The target is a SnoaL-like polyketide cyclase from Actinomycetes.

Target sequence: MPTPAEARRLVHHFTEAFNTGNLAHLDECIAEDYVQHNPDVPPGRAGLRGTVTRWRSFVTDLRVHADDVIAGEQRVVARLTVTGRQTGPLLGLPVTGRSFSLGIIDIWRIADGRFAEHWDEMDLLGLHRQLGLLPDRPESAR

Starting minibinder: DDDDDDDDDDEEEDEADIRIIRLILKEIKEYKEFLEMLPPGNNDRHRRLRRFIERQLKRLEEILIKLAEELKRRIERRARRR

The predicted pose of the binder on its target:
Amino acid sequence: MPTPAEARRLVHHFTEAFNTGNLAHLDECIAEDYVQHNPDVPPGRAGLRGTVTRWRSFVTDLRVHADDVIAGEQRVVARLTVTGRQTGPLLGLPVTGRSFSLGIIDIWRIADGRFAEHWDEMDLLGLHRQLGLLPDRPESAR
Amino acid sequence: DDDDDDDDDDEEEDEADIRIIRLILKEIKEYKEFLEMLPPGNNDRHRRLRRFIERQLKRLEEILIKLAEELKRRIERRARRR
Repeated sequence: MPTPAEARRLVHHFTEAFNTGNLAHLDECIAEDYVQHNPDVPPGRAGLRGTVTRWRSFVTDLRVHADDVIAGEQRVVARLTVTGRQTGPLLGLPVTGRSFSLGIIDIWRIADGRFAEHWDEMDLLGLHRQLGLLPDRPESAR
Repeated sequence: DDDDDDDDDDEEEDEADIRIIRLILKEIKEYKEFLEMLPPGNNDRHRRLRRFIERQLKRLEEILIKLAEELKRRIERRARRR
């Protein structure tokens, strides 16, 4: 079972892949056959490499910060904040050029000292609102 | 109770779990409120957005269940240490 320090180390490698573009970080924290439950991310370590590359190309000044890291039985939970400016079609969204702060909850299963399986959620309603992509807000319906 | 330092670490993890659970519940509330305020689907954009929000609510509920399971396992693990 992961210790808190081991969980923080694995999450650090995960976030540094996004922050630096050095994909060798994924070799340290992601299993080769990484099982992915987010349908927008292809399976395997290779699928995650492609996802990091796309986020870095679509978001200017991309920063990923781990706000909370929880070591559980066979699992790690992280609360992440992703910031940047949306300069490409991130998640298939129209390009807006706007800055955003996106909250993400990640849950991983750990096997052999690496993340082996992954679930997530993203505050996509908040993201759409920040990018100006919602038709009308309830409070601003005039 | 052989270790006060272990109890402090457990409290920090519980506080992080509570912050995450509260954030998810806040997001669920916001999605539900927005879904209720969308006009009846009189265009394709509103229908697609409604379906997207419903899918996100299912993901949020699934994550919430996994977090609850993990917190339960941690509480049981603490009970076994005594």

All structures and outcomes here are computed estimates, and none has been measured.

What does leucine do in place of the binder's Glu30? This first-helix glutamate lies near the target's like-charged Asp123. The mutant ranks lower than its parent, the best design so far, which here is the starting one. It has no reliable placement on the target, so why removing an apparent repulsion fails to help is unclear.

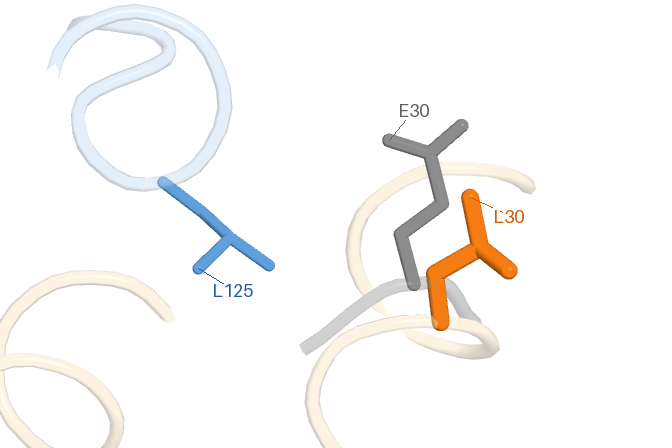
Leucine in place of Glu30, overlaid on the parent's pose near target Leu125, with the old side chain gray, the new one orange and the target blue. Each close-up shows one of several predicted models, with close polar atoms joined by dashes; some don't hold up in repeat predictions, and the text doesn't count them.

What about tyrosine in place of Ile20 and leucine in place of Gln56? Ile20, in the first helix, rests against target Arg79 and Ile105, while Gln56, in the second, meets target Leu124. The pair comes out far behind in the prediction, with its position uncertain. Crowding by tyrosine or loss of glutamine's polar group could be responsible.

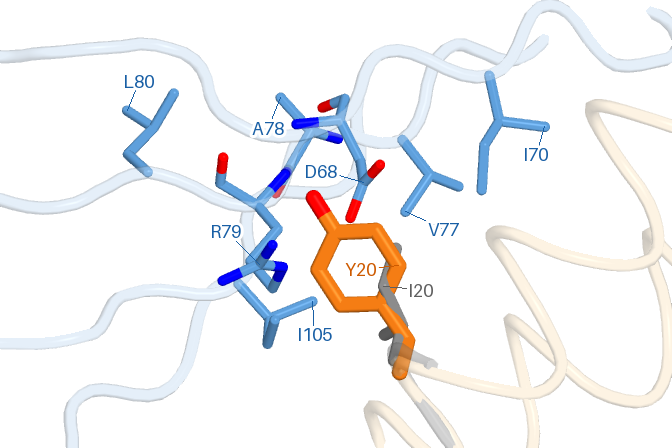
Tyrosine in place of Ile20, overlaid near target Ile70, Arg79 and Ile105.

How does aspartate fare in place of Lys66? This second-helix lysine lies against target Ile107 and Trp119, near the like-charged Arg75. The mutation is predicted to be very harmful. No dependable pose emerges, but lysine's long carbon chain probably covers hydrophobic surface that a short, charged aspartate cannot.

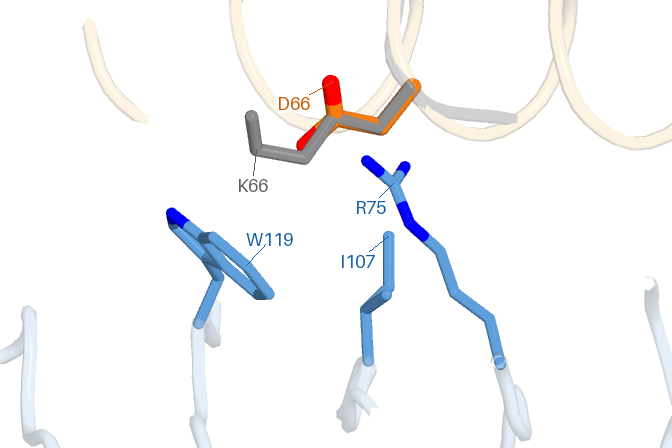
Aspartate in place of Lys66, overlaid near target Arg75, Ile107 and Trp119.

What happens with leucine in place of Ala16 and asparagine in place of Phe34? Along the first helix, Ala16 touches target Asp68 and Ile70, and Phe34 touches target Leu125 and Leu134. This mutant ranks much worse. Its placement is unreliable, and either added bulk or lost hydrophobic surface might be the cause.

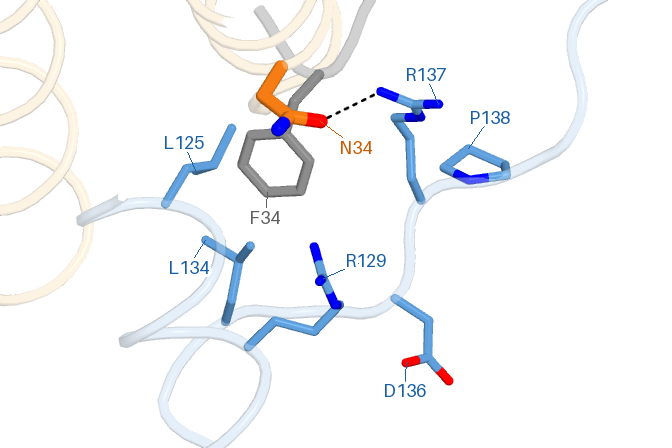
Asparagine in place of Phe34, with target Leu125, Arg129 and Leu134.

And leucine in place of Ala16 alone? Alanine offers only a methyl group to target Asp68 and Ile70. The ranking falls far below the parent's, again without a trustworthy pose. This mutation is damaging by itself, probably because the helix lies too close to the target to admit leucine.

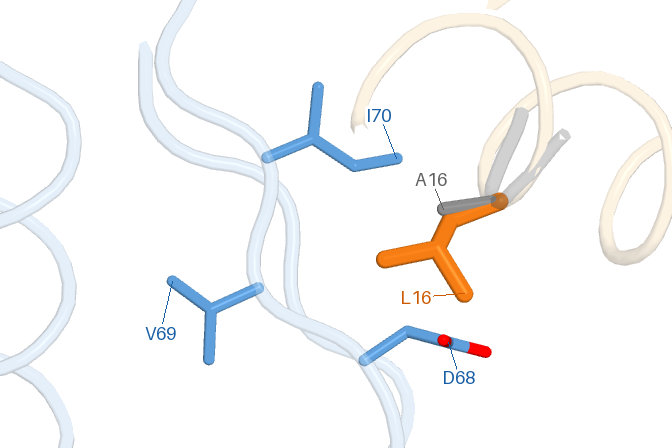
Leucine in place of Ala16, overlaid near target Asp68, Val69 and Ile70.

How does phenylalanine do in place of Tyr31? This first-helix tyrosine leans on target Leu125 and hydrogen-bonds to the backbone there and at Leu124. The mutant comes out well behind in the prediction and has no settled position. Only a hydroxyl is removed, which suggests that its hydrogen bonding helps anchor the helix.

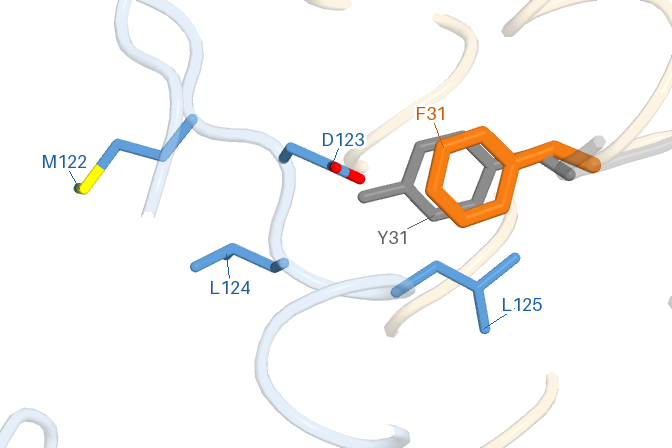
Phenylalanine in place of Tyr31, overlaid near target Asp123, Leu124 and Leu125.

What about tyrosine in place of Glu30 and lysine in place of Arg77? Glu30 neighbors target Asp123, while Arg77, late in the second helix, only grazes target Met1, Ala71 and Glu73. The mutant ranks lower. Without a reliable pose, the loss cannot be explained or assigned to either mutation.

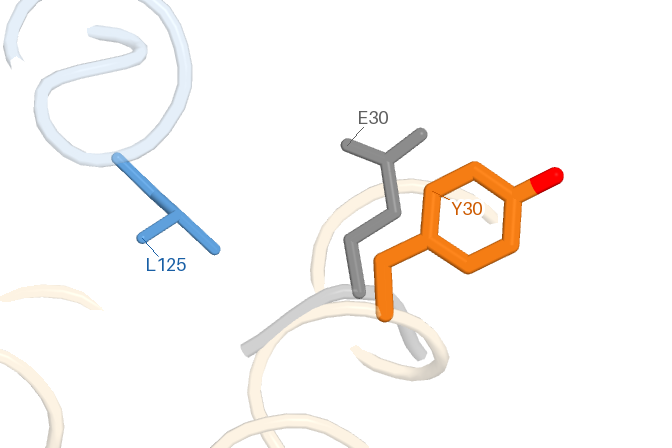
Tyrosine in place of Glu30, overlaid near target Leu125.

What does leucine do in place of Arg59? This second-helix arginine just brushes the target's Asn38, Pro39 and Asp40 loop. The change is predicted to be strongly harmful, and the placement becomes uncertain. Such light contacts explain little, although a positive charge may suit this acidic neighborhood.

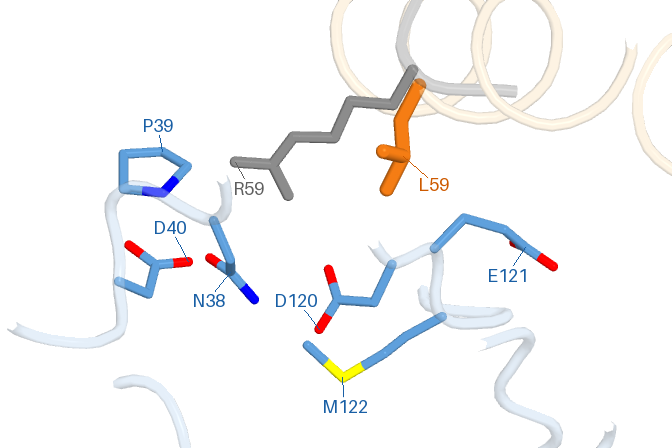
Leucine in place of Arg59, overlaid near target Asn38, Asp40, Asp120 and Glu121.

How does leucine fare in place of Arg73? This second-helix arginine lies against target Glu73, near the like-charged Arg75. The mutant ranks far higher and becomes the parent. Leucine touches target Glu73 and Gln74, the binder's Glu70 and Arg77 gain contacts with the same loop, and its Lys66 loses the unfavorable approach to target Arg75. Less crowding of positive charges probably lets this end settle.

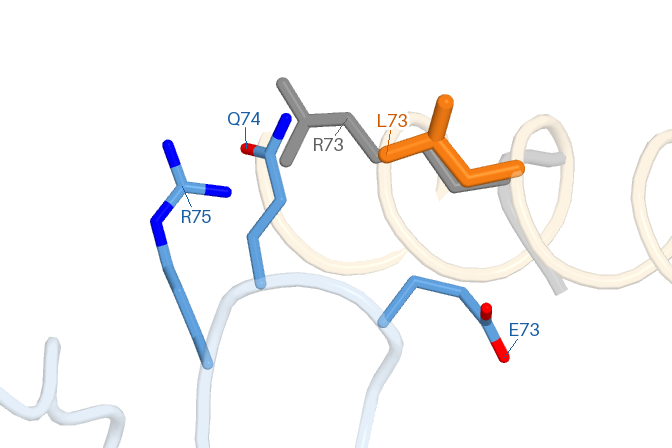
Leucine in place of Arg73, with target Glu73, Gln74 and Arg75.

What happens with leucine in place of Phe34? In the new parent, the ring contacts target Leu125, Leu134 and Pro135. The mutant ranks far lower. Leucine scarcely reaches target Leu125 and the binder shifts, suggesting that this patch needs size as well as hydrophobicity.

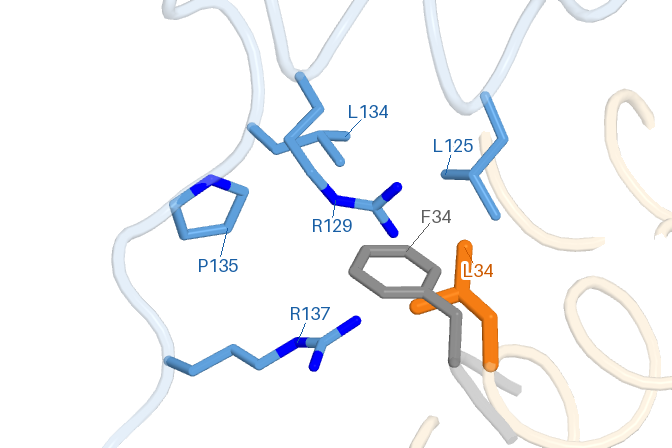
Leucine in place of Phe34, with target Leu125, Leu134 and Pro135.

What about phenylalanine in place of Tyr31 and threonine in place of Phe34? Both original rings touch target Leu125, and tyrosine also bonds to its backbone. Together the mutations come out far behind in the prediction. Phe31 keeps the contact without the hydrogen bond, and Thr34 only skims target Leu125 and Arg129. Both losses probably matter, given the earlier single mutants at these positions.

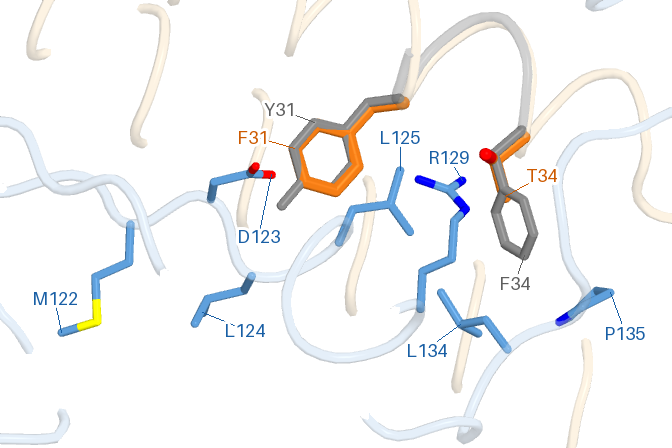
Phenylalanine in place of Tyr31 and threonine in place of Phe34, with target Leu124, Leu125 and Leu134.

How do isoleucine in place of Met37 and methionine in place of Phe52 fare? Met37, in the first helix, meets target Arg137, and Phe52, in the second, meets target Leu124 and His128. The pair comes out ahead in the prediction and is carried forward as the parent. Both new residues keep those partners. Elsewhere, the binder's Tyr31 gains a hydrogen bond to target Asp123, and its Leu49 reaches target His128 and Leu134. Its Glu30 no longer sits close to Asp123, though its Ile63 loses touch with target Glu121. The helices may seat better, but neither mutation can be credited alone.

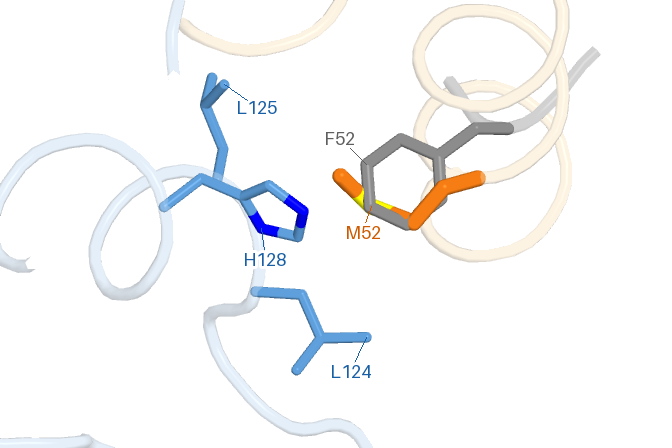
Methionine in place of Phe52, with target Leu124, Leu125 and His128.

What does isoleucine do in place of Leu23? This first-helix leucine rests on target Arg79. The swap is predicted to be harmless but brings no gain, so the parent stays. Isoleucine makes the same contact, and either shape apparently suits the arginine's carbon chain.

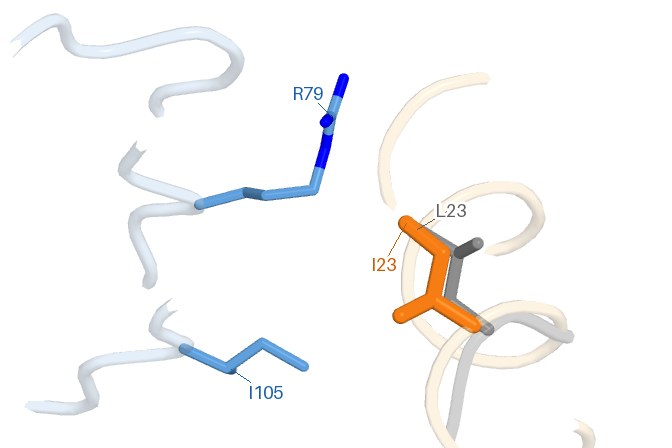
Isoleucine in place of Leu23, with target Arg79 and Ile105.

What about tyrosine in place of Leu49? From the second helix, leucine touches target His128, Leu134 and Pro135. The mutant ranks about level with the parent and is not kept. Tyrosine retains those contacts and adds hydrogen bonds to target His128 and the Leu133 backbone. These may merely replace bonds to water.

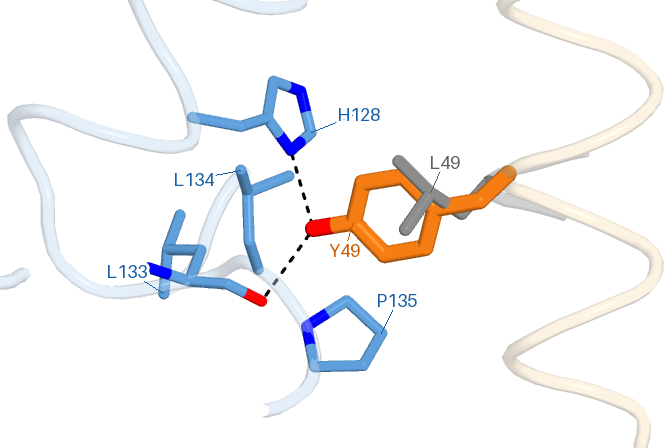
Tyrosine in place of Leu49, with target His128, Leu133, Leu134 and Pro135.

What happens with glutamine in place of Arg19 and leucine in place of Tyr31? Arg19, in the first helix, forms a salt bridge with target Asp68 near the like-charged Arg79. Tyr31 hydrogen-bonds to target Asp123 and the backbone of Leu124 and Leu125. The mutant ranks worse. Gln19 finds no lasting partner, and Leu31 only rests on target Leu125. The binder's Met52 and Gln56 gain contacts with Leu125, but these apparently cannot offset the lost polar anchors.

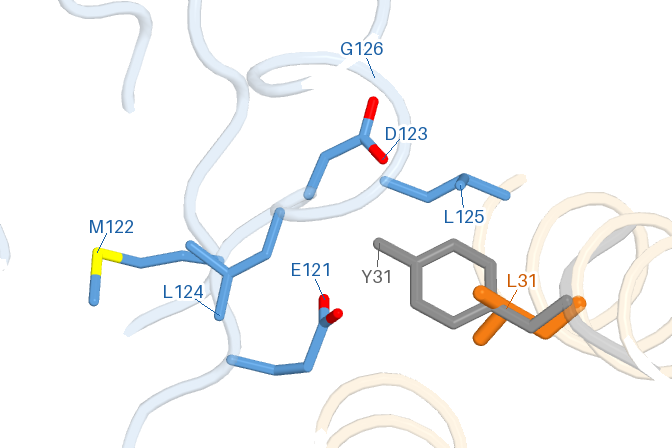
Leucine in place of Tyr31, with target Asp123, Leu124 and Leu125.

How do aspartate in place of Gln56 and phenylalanine in place of Leu73 fare? Gln56 hydrogen-bonds to target Glu121 and the Met122 backbone and touches Leu124, while Leu73 meets target Glu73 and Gln74. The combination is predicted to be harmful. Asp56 puts a negative charge beside target Glu121, and Phe73 keeps only target Glu73. Repulsion is a plausible cause, though the ring may contribute.

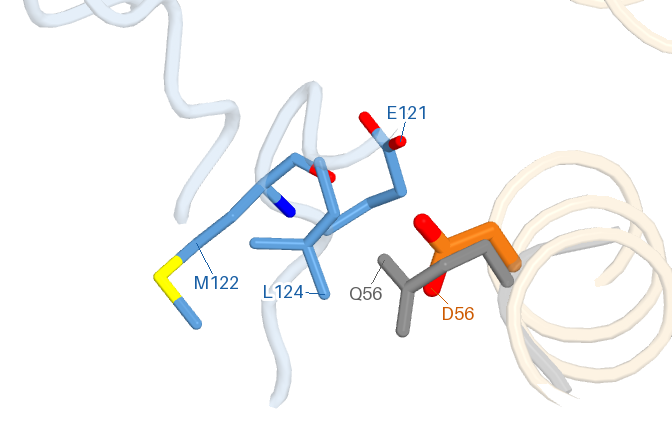
Aspartate in place of Gln56, with target Glu121, Met122 and Leu124.

What about arginine in place of Glu27 and serine in place of Arg45? Glu27, in the first helix, lies near the target's acidic Glu121 and Asp123. Arg45, in the second, hydrogen-bonds to the backbone of target Leu133. The ranking is essentially unchanged, and the parent stays. Arg27 forms a salt bridge with target Glu121, but Ser45 has no steady contact. The binder's Tyr31 also trades its backbone bonds for one to Glu121, so gains and losses may cancel.

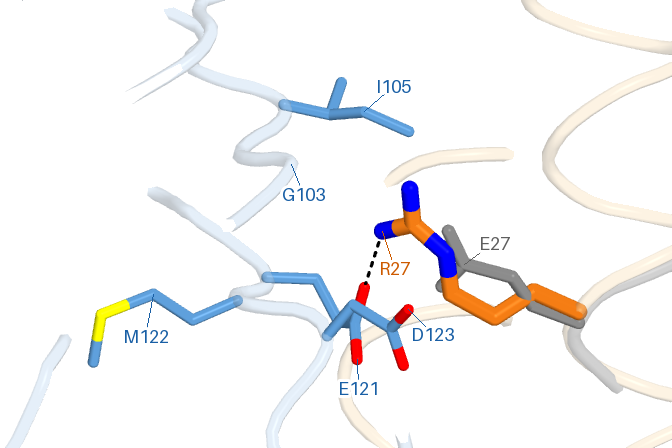
Arginine in place of Glu27, with target Glu121, Met122 and Asp123.

The best design overall carries leucine in place of Arg73, isoleucine in place of Met37 and methionine in place of Phe52. It ranks far above the start, with a confidently predicted interface.

Final sequence: DDDDDDDDDDEEEDEADIRIIRLILKEIKEYKEFLEILPPGNNDRHRRLRRMIERQLKRLEEILIKLAEELKLRIERRARRR

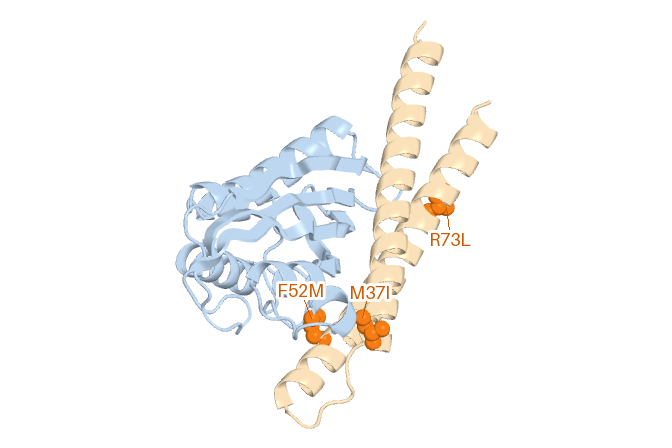
The final complex, with the target pale blue, the binder pale orange and the side chains that differ from the start as orange spheres.

On the binder's first helix, the predictions favor a small residue at 16 against target Ile70, a tyrosine at 31 that can hydrogen-bond around target Asp123 to Leu125, and a large ring at 34 against target Leu125 and Leu134. Leucine or isoleucine suits 23, and Ile37 is favored together with Met52.

On the second helix, they favor leucine at 73 beside the target's Glu73 to Arg75 loop, and lysine's long chain at 66 over target Ile107 and Trp119. Arg59 is worth keeping, and in the final model it forms a salt bridge with target Asp120. Position 49 accepts leucine or tyrosine. Ile20, Gln56 and the Arg19 salt bridge to target Asp68 also look useful, though each is changed only alongside another mutation.

The predictions argue against bulk at binder position 16, smaller residues at 34, losing the hydroxyl at 31, leucine at 30 or 59, arginine at 73, and aspartate at 66 and probably at 56.